Substitutions in a nanobody against an Actinomycetes XRE family regulator

The target is a putative transcriptional regulator of the XRE family from Actinomycetes, or possibly one domain of it.

Target sequence: MAPPGIGRLIRLARQRRGLSQYQVADALASCSGNHCVDRNRVARWERGGRVPDPYWRHWLGLVLELPRGRLDQAARISYAQRDYYGRIRR

Starting nanobody, numbered sequentially along the chain: QVQLQESGGGLEQPGGSLRLSCATSGVTSGIYATGWYRQAPGKQRELVATFFNDGDTYYADFVEGRFTISRDNAKNTVYLQMNGLRPEDTAVYYCHATELLRNGLGGYHYWGQGTQVTVSS

The two are predicted to dock like this:
């Protein structure tokens, strides 16, 4: 089974913890004090529209109870998939 | 309670350097992250850099490698070394700290009073 990108990892971890996307966004903002995150941003991360940066991966690890290394590895997978498909299309 | 005291601001020339300090006092064992925000007149406060309790760091894109955040654990002090200063860096710089709730889904936030950084020709 191919390893999942970070969007799928986030969704599975969120669902395992029983949290809605709204609840994850609220927890991220409340933990960090940085309110530049909302449900739409979480949804975009989950469907692969954007890869969360190292700052948000740190807070995601805390909120989703995931080792940051798991999130960082999944981000590398997602970036590699984007680079591969980008080279094919061009 | 947690109290934050900034220092090190001032007037500097473009290309110059300043080091900001944020001393943390009170019950500090629960502090998870300490960092810096800045606010220029008429603008919204924006994140500059964060130092996490595990030693990890983050910088906003506009920093462009010019600033370095660090921590002296013995002094409970976080520093922001600011090099290559530009007029656009002119702002009040606020120290900010987070203390997490036990459930991991929220936190308490502490702010310093701010220190002025002015970069002029």
């Amino acid at each position: 089974m191919a390893p999942p990108g970070i969007g799928r990892l986030i969704r599975l971890a969120r669902q395992r913890r029983g949290l809605s996307q709204y609840q994850v966004a609220d927890a991220l903002a409340s933990c960090s004090g940085n309110h530049c995150v909302d449900r739409n941003r979480v949804a975009r991360w989950e469907r692969g529209g954007r890869v969360p940066d190292p700052y948000w991966r740190h807070w995601l690890g805390l909120v989703l109870e995931l080792p940051r290394g798991r999130l960082d590895q999944a981000a590398r997978i997602s970036y590699a998939q984007r680079d591969y498909y980008g080279r094919i299309r061009r | 309670q947690v109290q934050l005291q900034e220092s090190g601001g001032g007037l500097e020339q473009p290309g110059g350097s300043l080091r900001l300090s944020c001393a943390t006092s009170g019950v500090t064992s629960g502090i998870y992250a300490t960092g810096w925000y800045r606010q220029a007149p008429g603008k919204q406060r924006e994140l500059v850099a964060t130092f996490f309790n595990d030693g990890d760091t983050y910088y906003a894109d506009f920093v462009e490698g010019r600033f370095t955040i660090s921590r002296d654990n013995a002094k409970n002090t976080v520093y922001l070394q600011m090099n290559g200063l530009r007029p656009e860096d002119t702002a009040v710089y606020y120290c900010h700290a987070t203390e997490l709730l036990r459930n991991g889904l929220g936190g308490y936030h502490y702010w310093g009073q701010g220190t002025q950084v002015t970069v002029s020709s």

All structures and effects on binding here are a prediction model's estimates, not measurements.

By the model's reckoning, the variant with T98V and L100I in CDR3 is a stronger binder than the starting design. Ile100 lies against target Cys31 and Leu62 as leucine did. Val98 exchanges a hydroxyl for a methyl, which may suit its light contact with target Cys31 and Trp59. Binder Asp54 gains a hydrogen bond to target His58, while binder His109 leaves target Ser32 and Gly33. Neither substitution can be credited alone. This variant becomes the template, the best design so far, on which further substitutions are made.

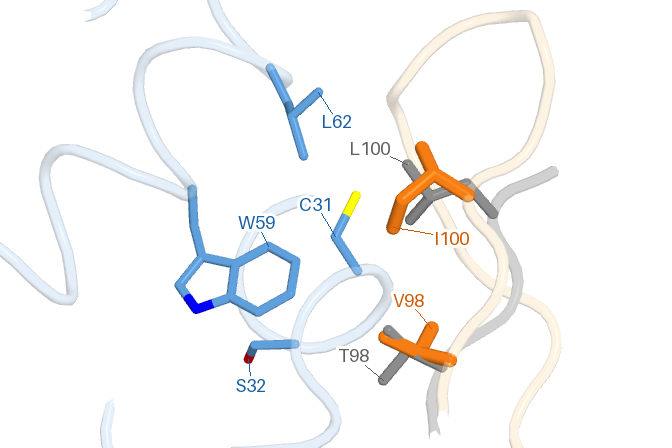
L100I and T98V beside target Cys31, Ser32, Trp59 and Leu62, with old side chains gray, new ones orange and target residues blue. Dashes in these pictures mark polar contacts in a single prediction; some don't hold up in repeat predictions, and the text doesn't count them.

The pair D54G and N103T is predicted to underperform the template and is not kept. In CDR2, Asp54 forms a hydrogen bond with target His58 and a salt bridge with target Arg68, and glycine supplies neither. Asn103 in CDR3 only grazes target Arg17, and threonine makes no lasting contact. The missing carboxylate is the likelier cost.

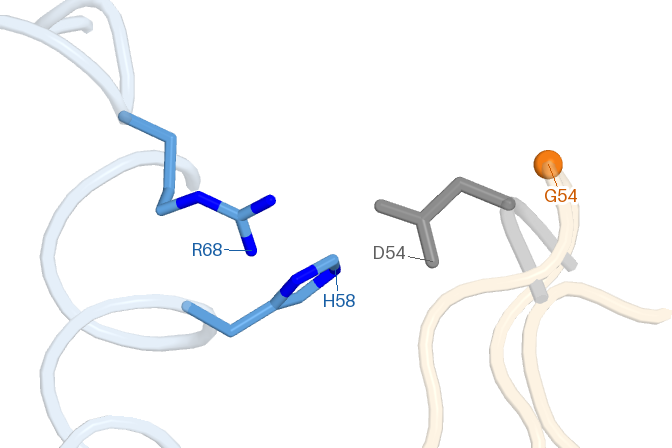
D54G with target His58 and Arg68.

With Y32L and Y58N in place, the nanobody is expected to bind far worse, so the template stays. Tyr32 in CDR1 hydrogen-bonds to target His58 and rests against it, Trp59 and Leu62. Tyr58 in CDR2 lies on target Pro54 and Tyr55. The model cannot place the variant reliably, perhaps because broad aromatic surfaces are removed from both loops.

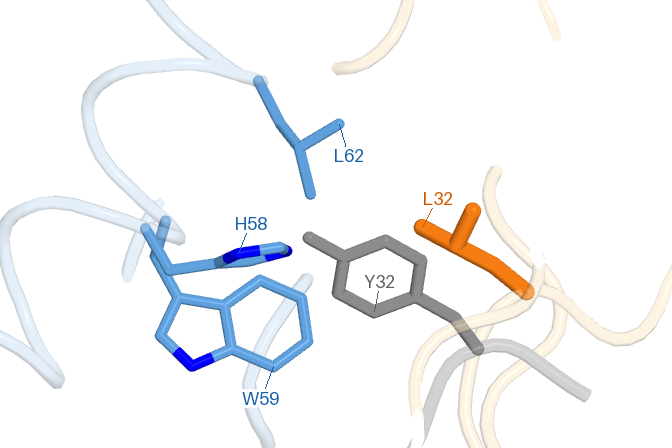
Y32L with target His58, Trp59 and Leu62.

The model rates the D56Y and G107Q variant a stronger binder than the template. Position 56 in CDR2 trades a salt bridge with target Arg68 for ring packing against target Pro54 and His58. In CDR3, Gln107 adds a side chain against target Ser30 and Cys31 while still hydrogen-bonding to the Ser30 backbone. Binder Tyr32 now bonds to the backbone of target His58, and binder Val98 settles onto target Trp59, although binder Ile100 and Leu105 give up some packing. The newly covered surface may outweigh the lost charge pair. Both substitutions enter the template.

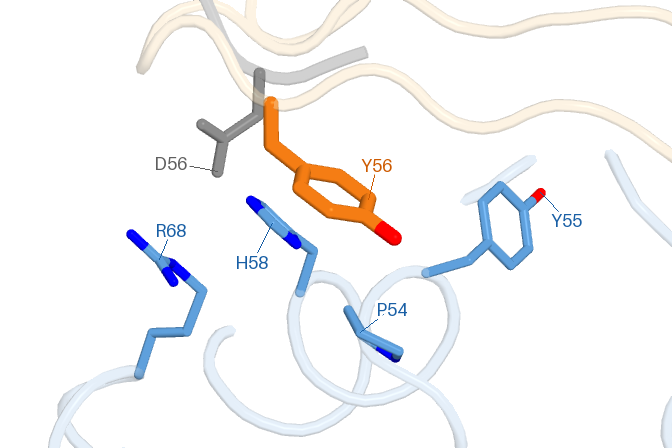
D56Y with target Pro54, Tyr55, His58 and Arg68.

The set Y58F, I100P and G104R falls far below the template in predicted binding and is dropped. The nanobody docks differently: position 58 moves from target Tyr55 to Arg68, and position 100 from target Leu62 to Glu65. Arg104 in CDR3, like the glycine before it, finds no stable partner. These contacts do not reveal which substitution displaces the binder.

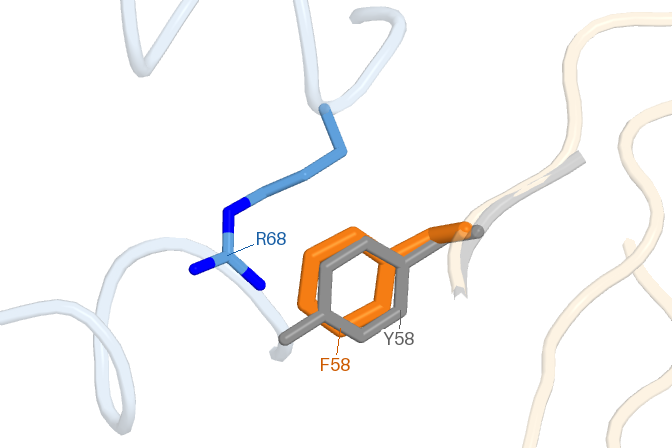
Y58F near target Arg68, with the old binder superposed on the new pose.

Once D54L and Y58F are introduced, predicted binding is far worse, and the template is unchanged. Leucine cannot reproduce the polar bonds of binder Asp54 with target His58 and Arg68. Phenylalanine removes the hydroxyl from the ring that lies on target Tyr55. No dependable pose emerges, and either loss could contribute.

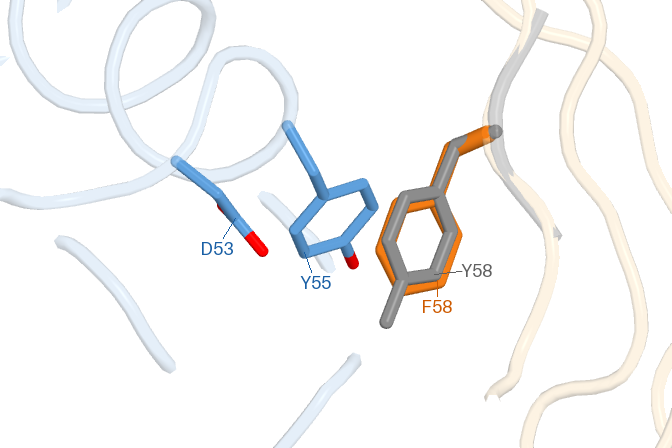
Y58F near target Asp53 and Tyr55, with the variant superposed on the template's pose.

In the model's estimate, the Y58F, G104R and Q107A variant is a weaker binder, and it is set aside. Phe58 still sits on target Tyr55, and Arg104 reaches target Leu62 and Glu65. Ala107 touches target Cys31 but loses glutamine's packing and hydrogen bond with Ser30. Binder Ile100 and Leu105 regain contact with target Cys31 and Ala27, respectively. The added packing apparently does not repay the shorter side chain at 107, the missing hydroxyl at 58, or both.

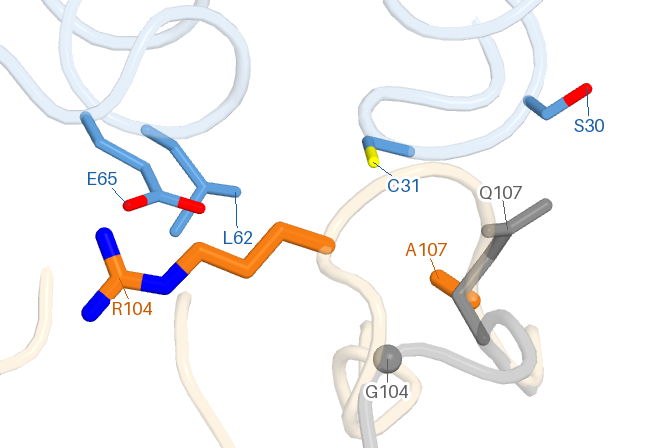
G104R and Q107A with target Ser30, Cys31, Leu62 and Glu65, the old binder superposed on the new pose.

Together, A33L, Y56R and Y58F are predicted to underperform the template by a wide margin and are discarded. The model finds no convincing placement. Ala33 in CDR1 sits against target Trp59, where leucine may be too large. Arg56 replaces the ring on target Pro54 and His58 with a positive charge that could be repelled by target Arg68. Binder position 58 again lacks its hydroxyl.

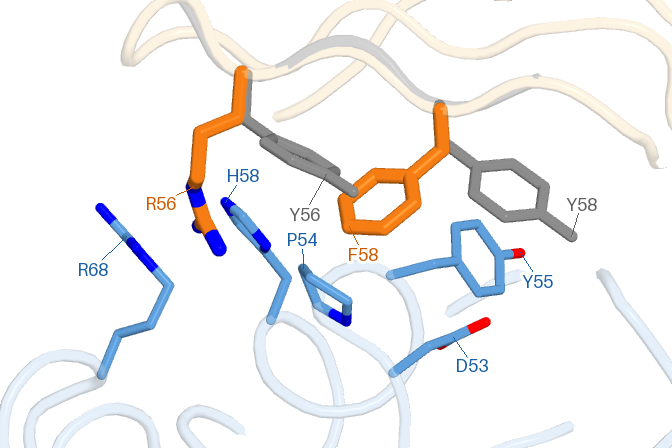
Y56R and Y58F near target Asp53, Pro54, Tyr55, His58 and Arg68, with the variant superposed on the template's pose.

With F52L and Y56I in CDR2, the nanobody is expected to bind far worse, and neither is retained. Leu52 meets the same target residues as phenylalanine, namely Tyr55, His58 and Trp59, while Ile56 keeps target Pro54 but loses His58. Binder Tyr32 and Asp54 also lose their hydrogen bonds to target His58. Framework Leu47 leaves target Tyr55 for Asn34, and framework Tyr37 bonds to the backbone of target Gly33 and Asn34. Branched aliphatic groups appear to fit this aromatic patch less well than flat rings.

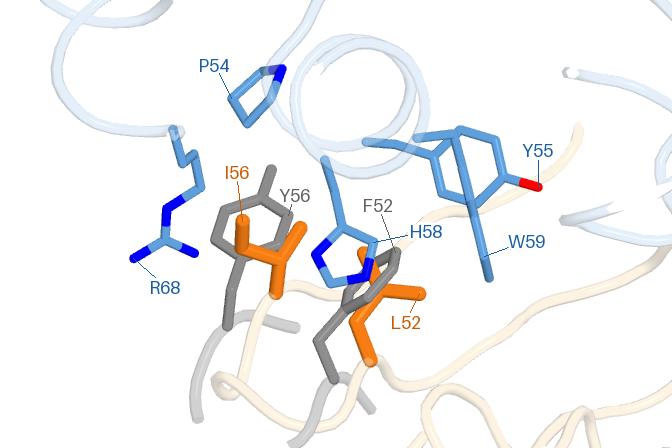
F52L and Y56I with target Pro54, Tyr55, His58, Trp59 and Arg68.

The model judges the D54Y and Y58L variant far weaker than the template, which stands. Tyrosine at 54 brings bulk but no charge to pair with target Arg68, and leucine at 58 removes the ring from target Tyr55. The pose is too uncertain to show new contacts. Every replacement of binder Asp54 so far accompanies a predicted loss, consistent with a useful carboxylate.

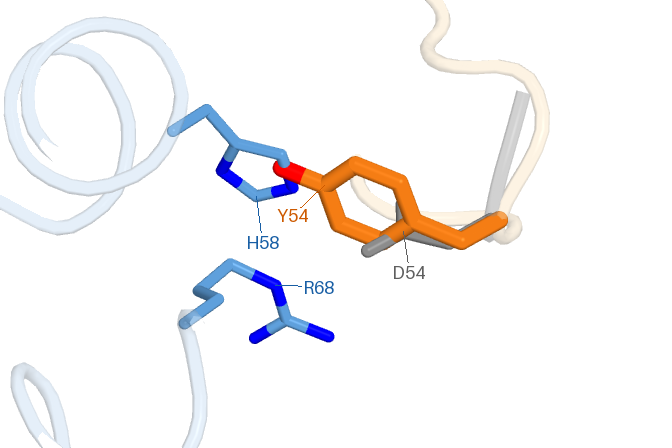
D54Y near target His58 and Arg68, with the variant superposed on the template's pose.

The combination F52M, Y56T and Y58L trails the template badly in predicted binding and is not adopted. It strips CDR2 of the rings that cover target Pro54, Tyr55, His58 and Trp59, and no reliable complex is predicted. Flexible methionine, short threonine and branched leucine probably cannot rebuild that surface.

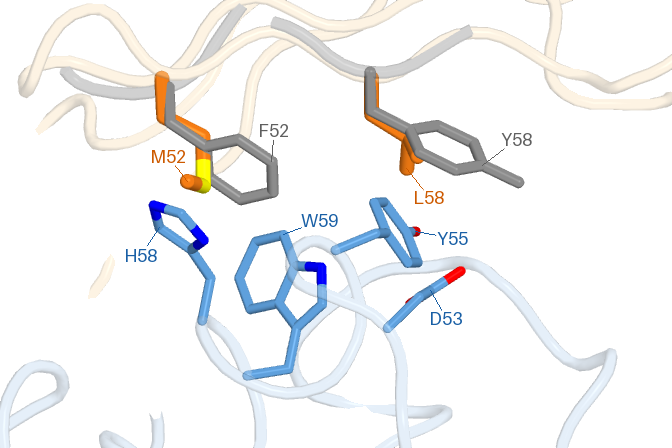
F52M and Y58L near target Asp53, Tyr55, His58 and Trp59, with the variant superposed on the template's pose.

With N53D, I100P and G104R in place, the nanobody is expected to bind better than the template. Binder Asn53 in CDR2 has no steady partner, whereas aspartate there forms a salt bridge with target Arg68, against which binder Asp54 now also packs. Pro100 only brushes target Leu62, and Arg104 makes no lasting contact. Framework Tyr37 gains a hydrogen bond to the target Ser32 backbone and packs against Gly33, while binder Gln107 and His109 lose their bonds to target Ser30.

The new salt bridge is a plausible source of the gain, though it is not tested alone. The same CDR3 substitutions fare far worse in the model when combined with Y58F instead of N53D, so their effect has to be read alongside CDR2. All three substitutions join the template.

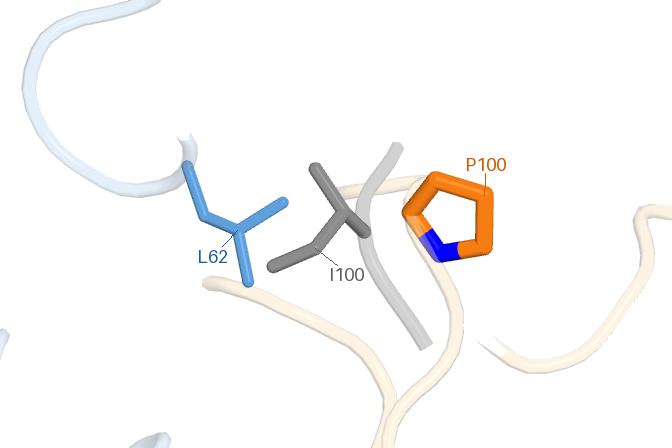
I100P beside target Leu62, with the old binder superposed on the new pose.

By the model's reckoning, the Y58V and P100L variant is a far weaker binder, and it is dropped. Val58 still touches target Tyr55, which binder Thr50 now meets and binder Tyr56 leaves. Leu100 restores fuller contact with target Leu62, and binder Gln107 and His109 return to target Cys31 and Ser30, but framework Tyr37 loses target Ser32 and Gly33. Since the starting design accommodates Leu100, the lost ring at 58 is the stronger suspect.

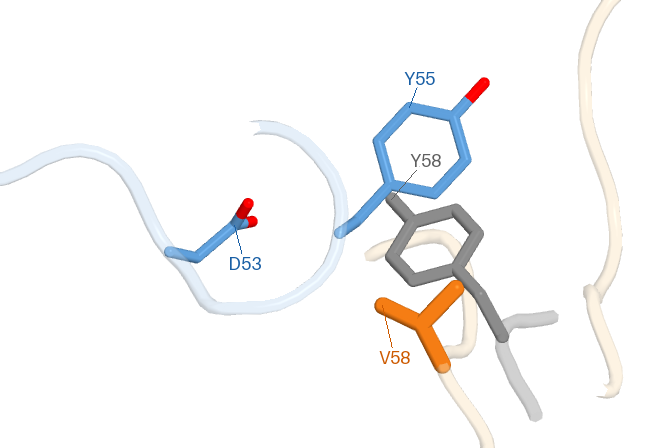
Y58V with target Asp53 and Tyr55.

The set A33Y, Y56W and Y58F is predicted to underperform the template greatly and is not carried forward. The model yields no trustworthy pose. Tyrosine may crowd the spot where binder Ala33 meets target Trp59, and tryptophan may not fit where binder Tyr56 lies on target Pro54, Tyr55 and His58. The hydroxyl at binder position 58 is also gone, so bulk alone cannot be blamed.

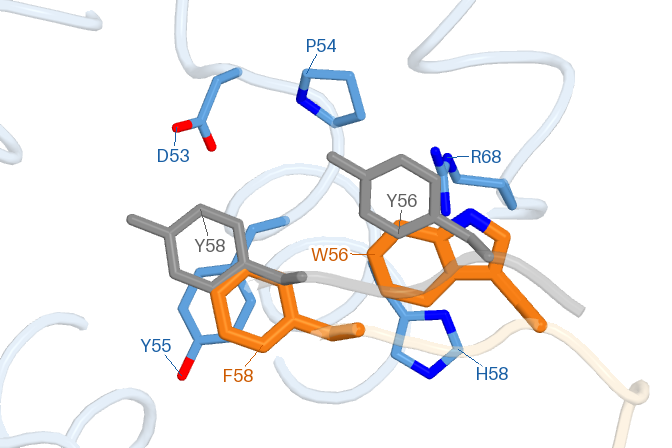
Y56W and Y58F near target Asp53, Pro54, Tyr55, His58 and Arg68, with the variant superposed on the template's pose.

Carrying Y32L and Y58M, the nanobody is expected to bind far worse, leaving the template as it is. Binder Tyr32 by now hydrogen-bonds to target Arg68 and the His58 backbone, and packs against both residues as well as Trp59 and Leu62. Leucine offers neither its ring nor its hydroxyl, and Met58 puts a flexible chain in place of the ring on target Tyr55. Losing both tyrosines may be why the model cannot settle on a pose.

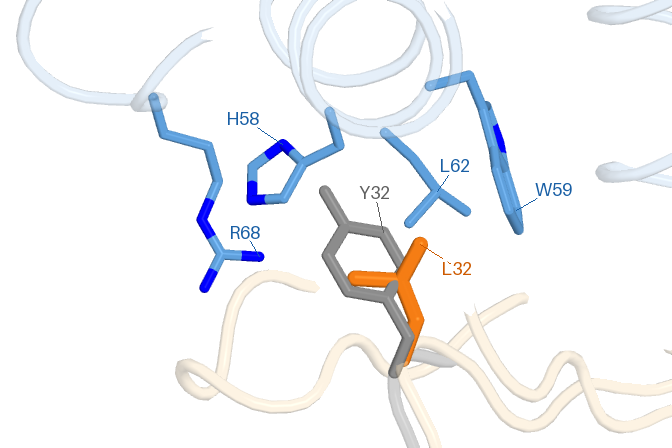
Y32L near target His58, Trp59, Leu62 and Arg68, with the variant superposed on the template's pose.

The model makes the Y32K, V98M and H109L variant a far weaker binder than the template, and it is discarded. Lys32 abandons tyrosine's contacts for a salt bridge with target Glu65. Met98 extends from target Trp59 to Cys31 and Leu62, and Leu109 in CDR3 lies against target Ser30 and Cys31, where histidine only skimmed Ser30. The pose shifts, pulling binder Ala33 off target Trp59 and binder Leu47 off target Tyr55. The new contacts seem a poor exchange for the aromatic fit.

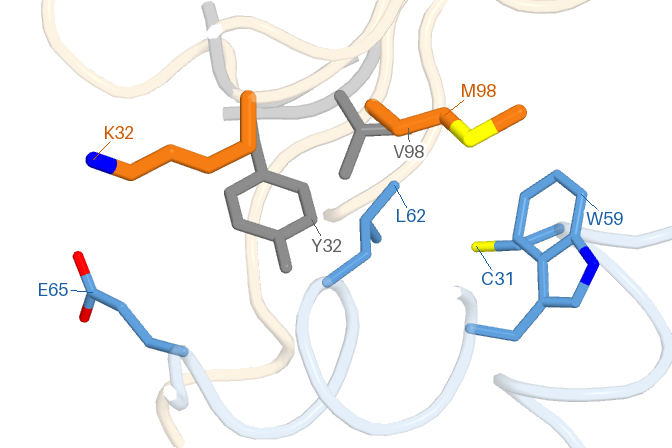
Y32K and V98M with target Cys31, Trp59, Leu62 and Glu65, the old binder superposed on the new pose.

The set Y32F, Y56V and Y58F comes out far below the template in predicted binding and is not kept. Phe32 lacks the hydroxyl available for bonding to target His58 and Arg68, Val56 has little surface to cover target Pro54, Tyr55 and His58, and Phe58 also loses its hydroxyl. With no reliable pose, their effects cannot be separated.

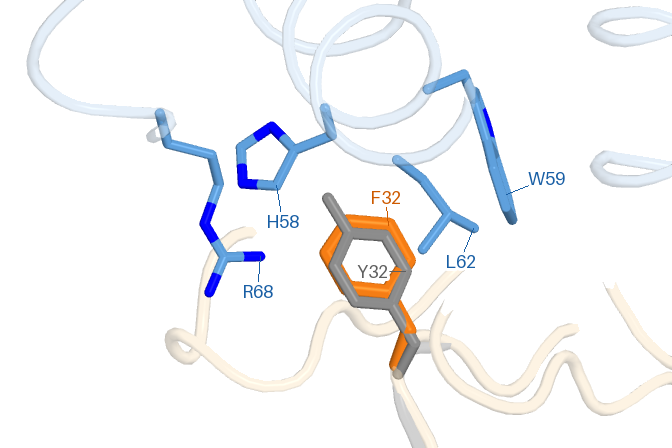
Y32F near target His58, Trp59, Leu62 and Arg68, with the variant superposed on the template's pose.

The best design overall is the template carrying N53D, D56Y, T98V, L100P, G104R and G107Q relative to the start. It is predicted to bind far better than the starting nanobody, and its interface is modelled with confidence.

Final sequence: QVQLQESGGGLEQPGGSLRLSCATSGVTSGIYATGWYRQAPGKQRELVATFFDDGYTYYADFVEGRFTISRDNAKNTVYLQMNGLRPEDTAVYYCHAVEPLRNRLGQYHYWGQGTQVTVSS

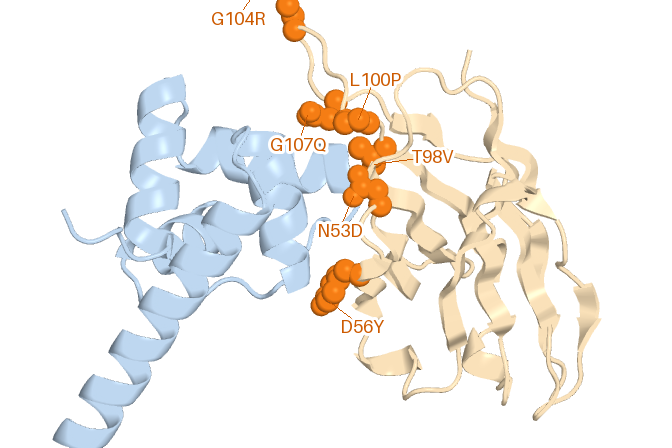
The whole final complex, with the target pale blue, the binder pale orange and side chains that differ from the start as orange spheres.

The predictions favor aromatic cover over the target's helical patch of Pro54, Tyr55, His58, Trp59 and Leu62, supplied by binder Tyr32, Phe52, Tyr56 and Tyr58. They favor small Ala33 and compact Val98 against target Trp59, and binder aspartates at 53 and 54 to pair with target Arg68, with Asp54 also bonding to target His58. The binder's framework contributes Leu47 against target Tyr55 and Tyr37 against target Ser32 and Gly33. At the edge of the site, binder His96 meets target Ser32 and Gln107 ends up on target Leu62. CDR3 looks more adaptable than the other loops, and its Pro100 and Arg104 make little or no contact.

The predictions disfavor replacing those aromatic residues, enlarging binder position 33, removing the charge at 54, or reaching for target Glu65 at the expense of Tyr32. Every variant that alters binder Tyr58 is predicted to bind worse, even with phenylalanine, although its listed contacts do not explain a need for the hydroxyl. Because no substitution is tested alone, each of these preferences is an inference from combinations.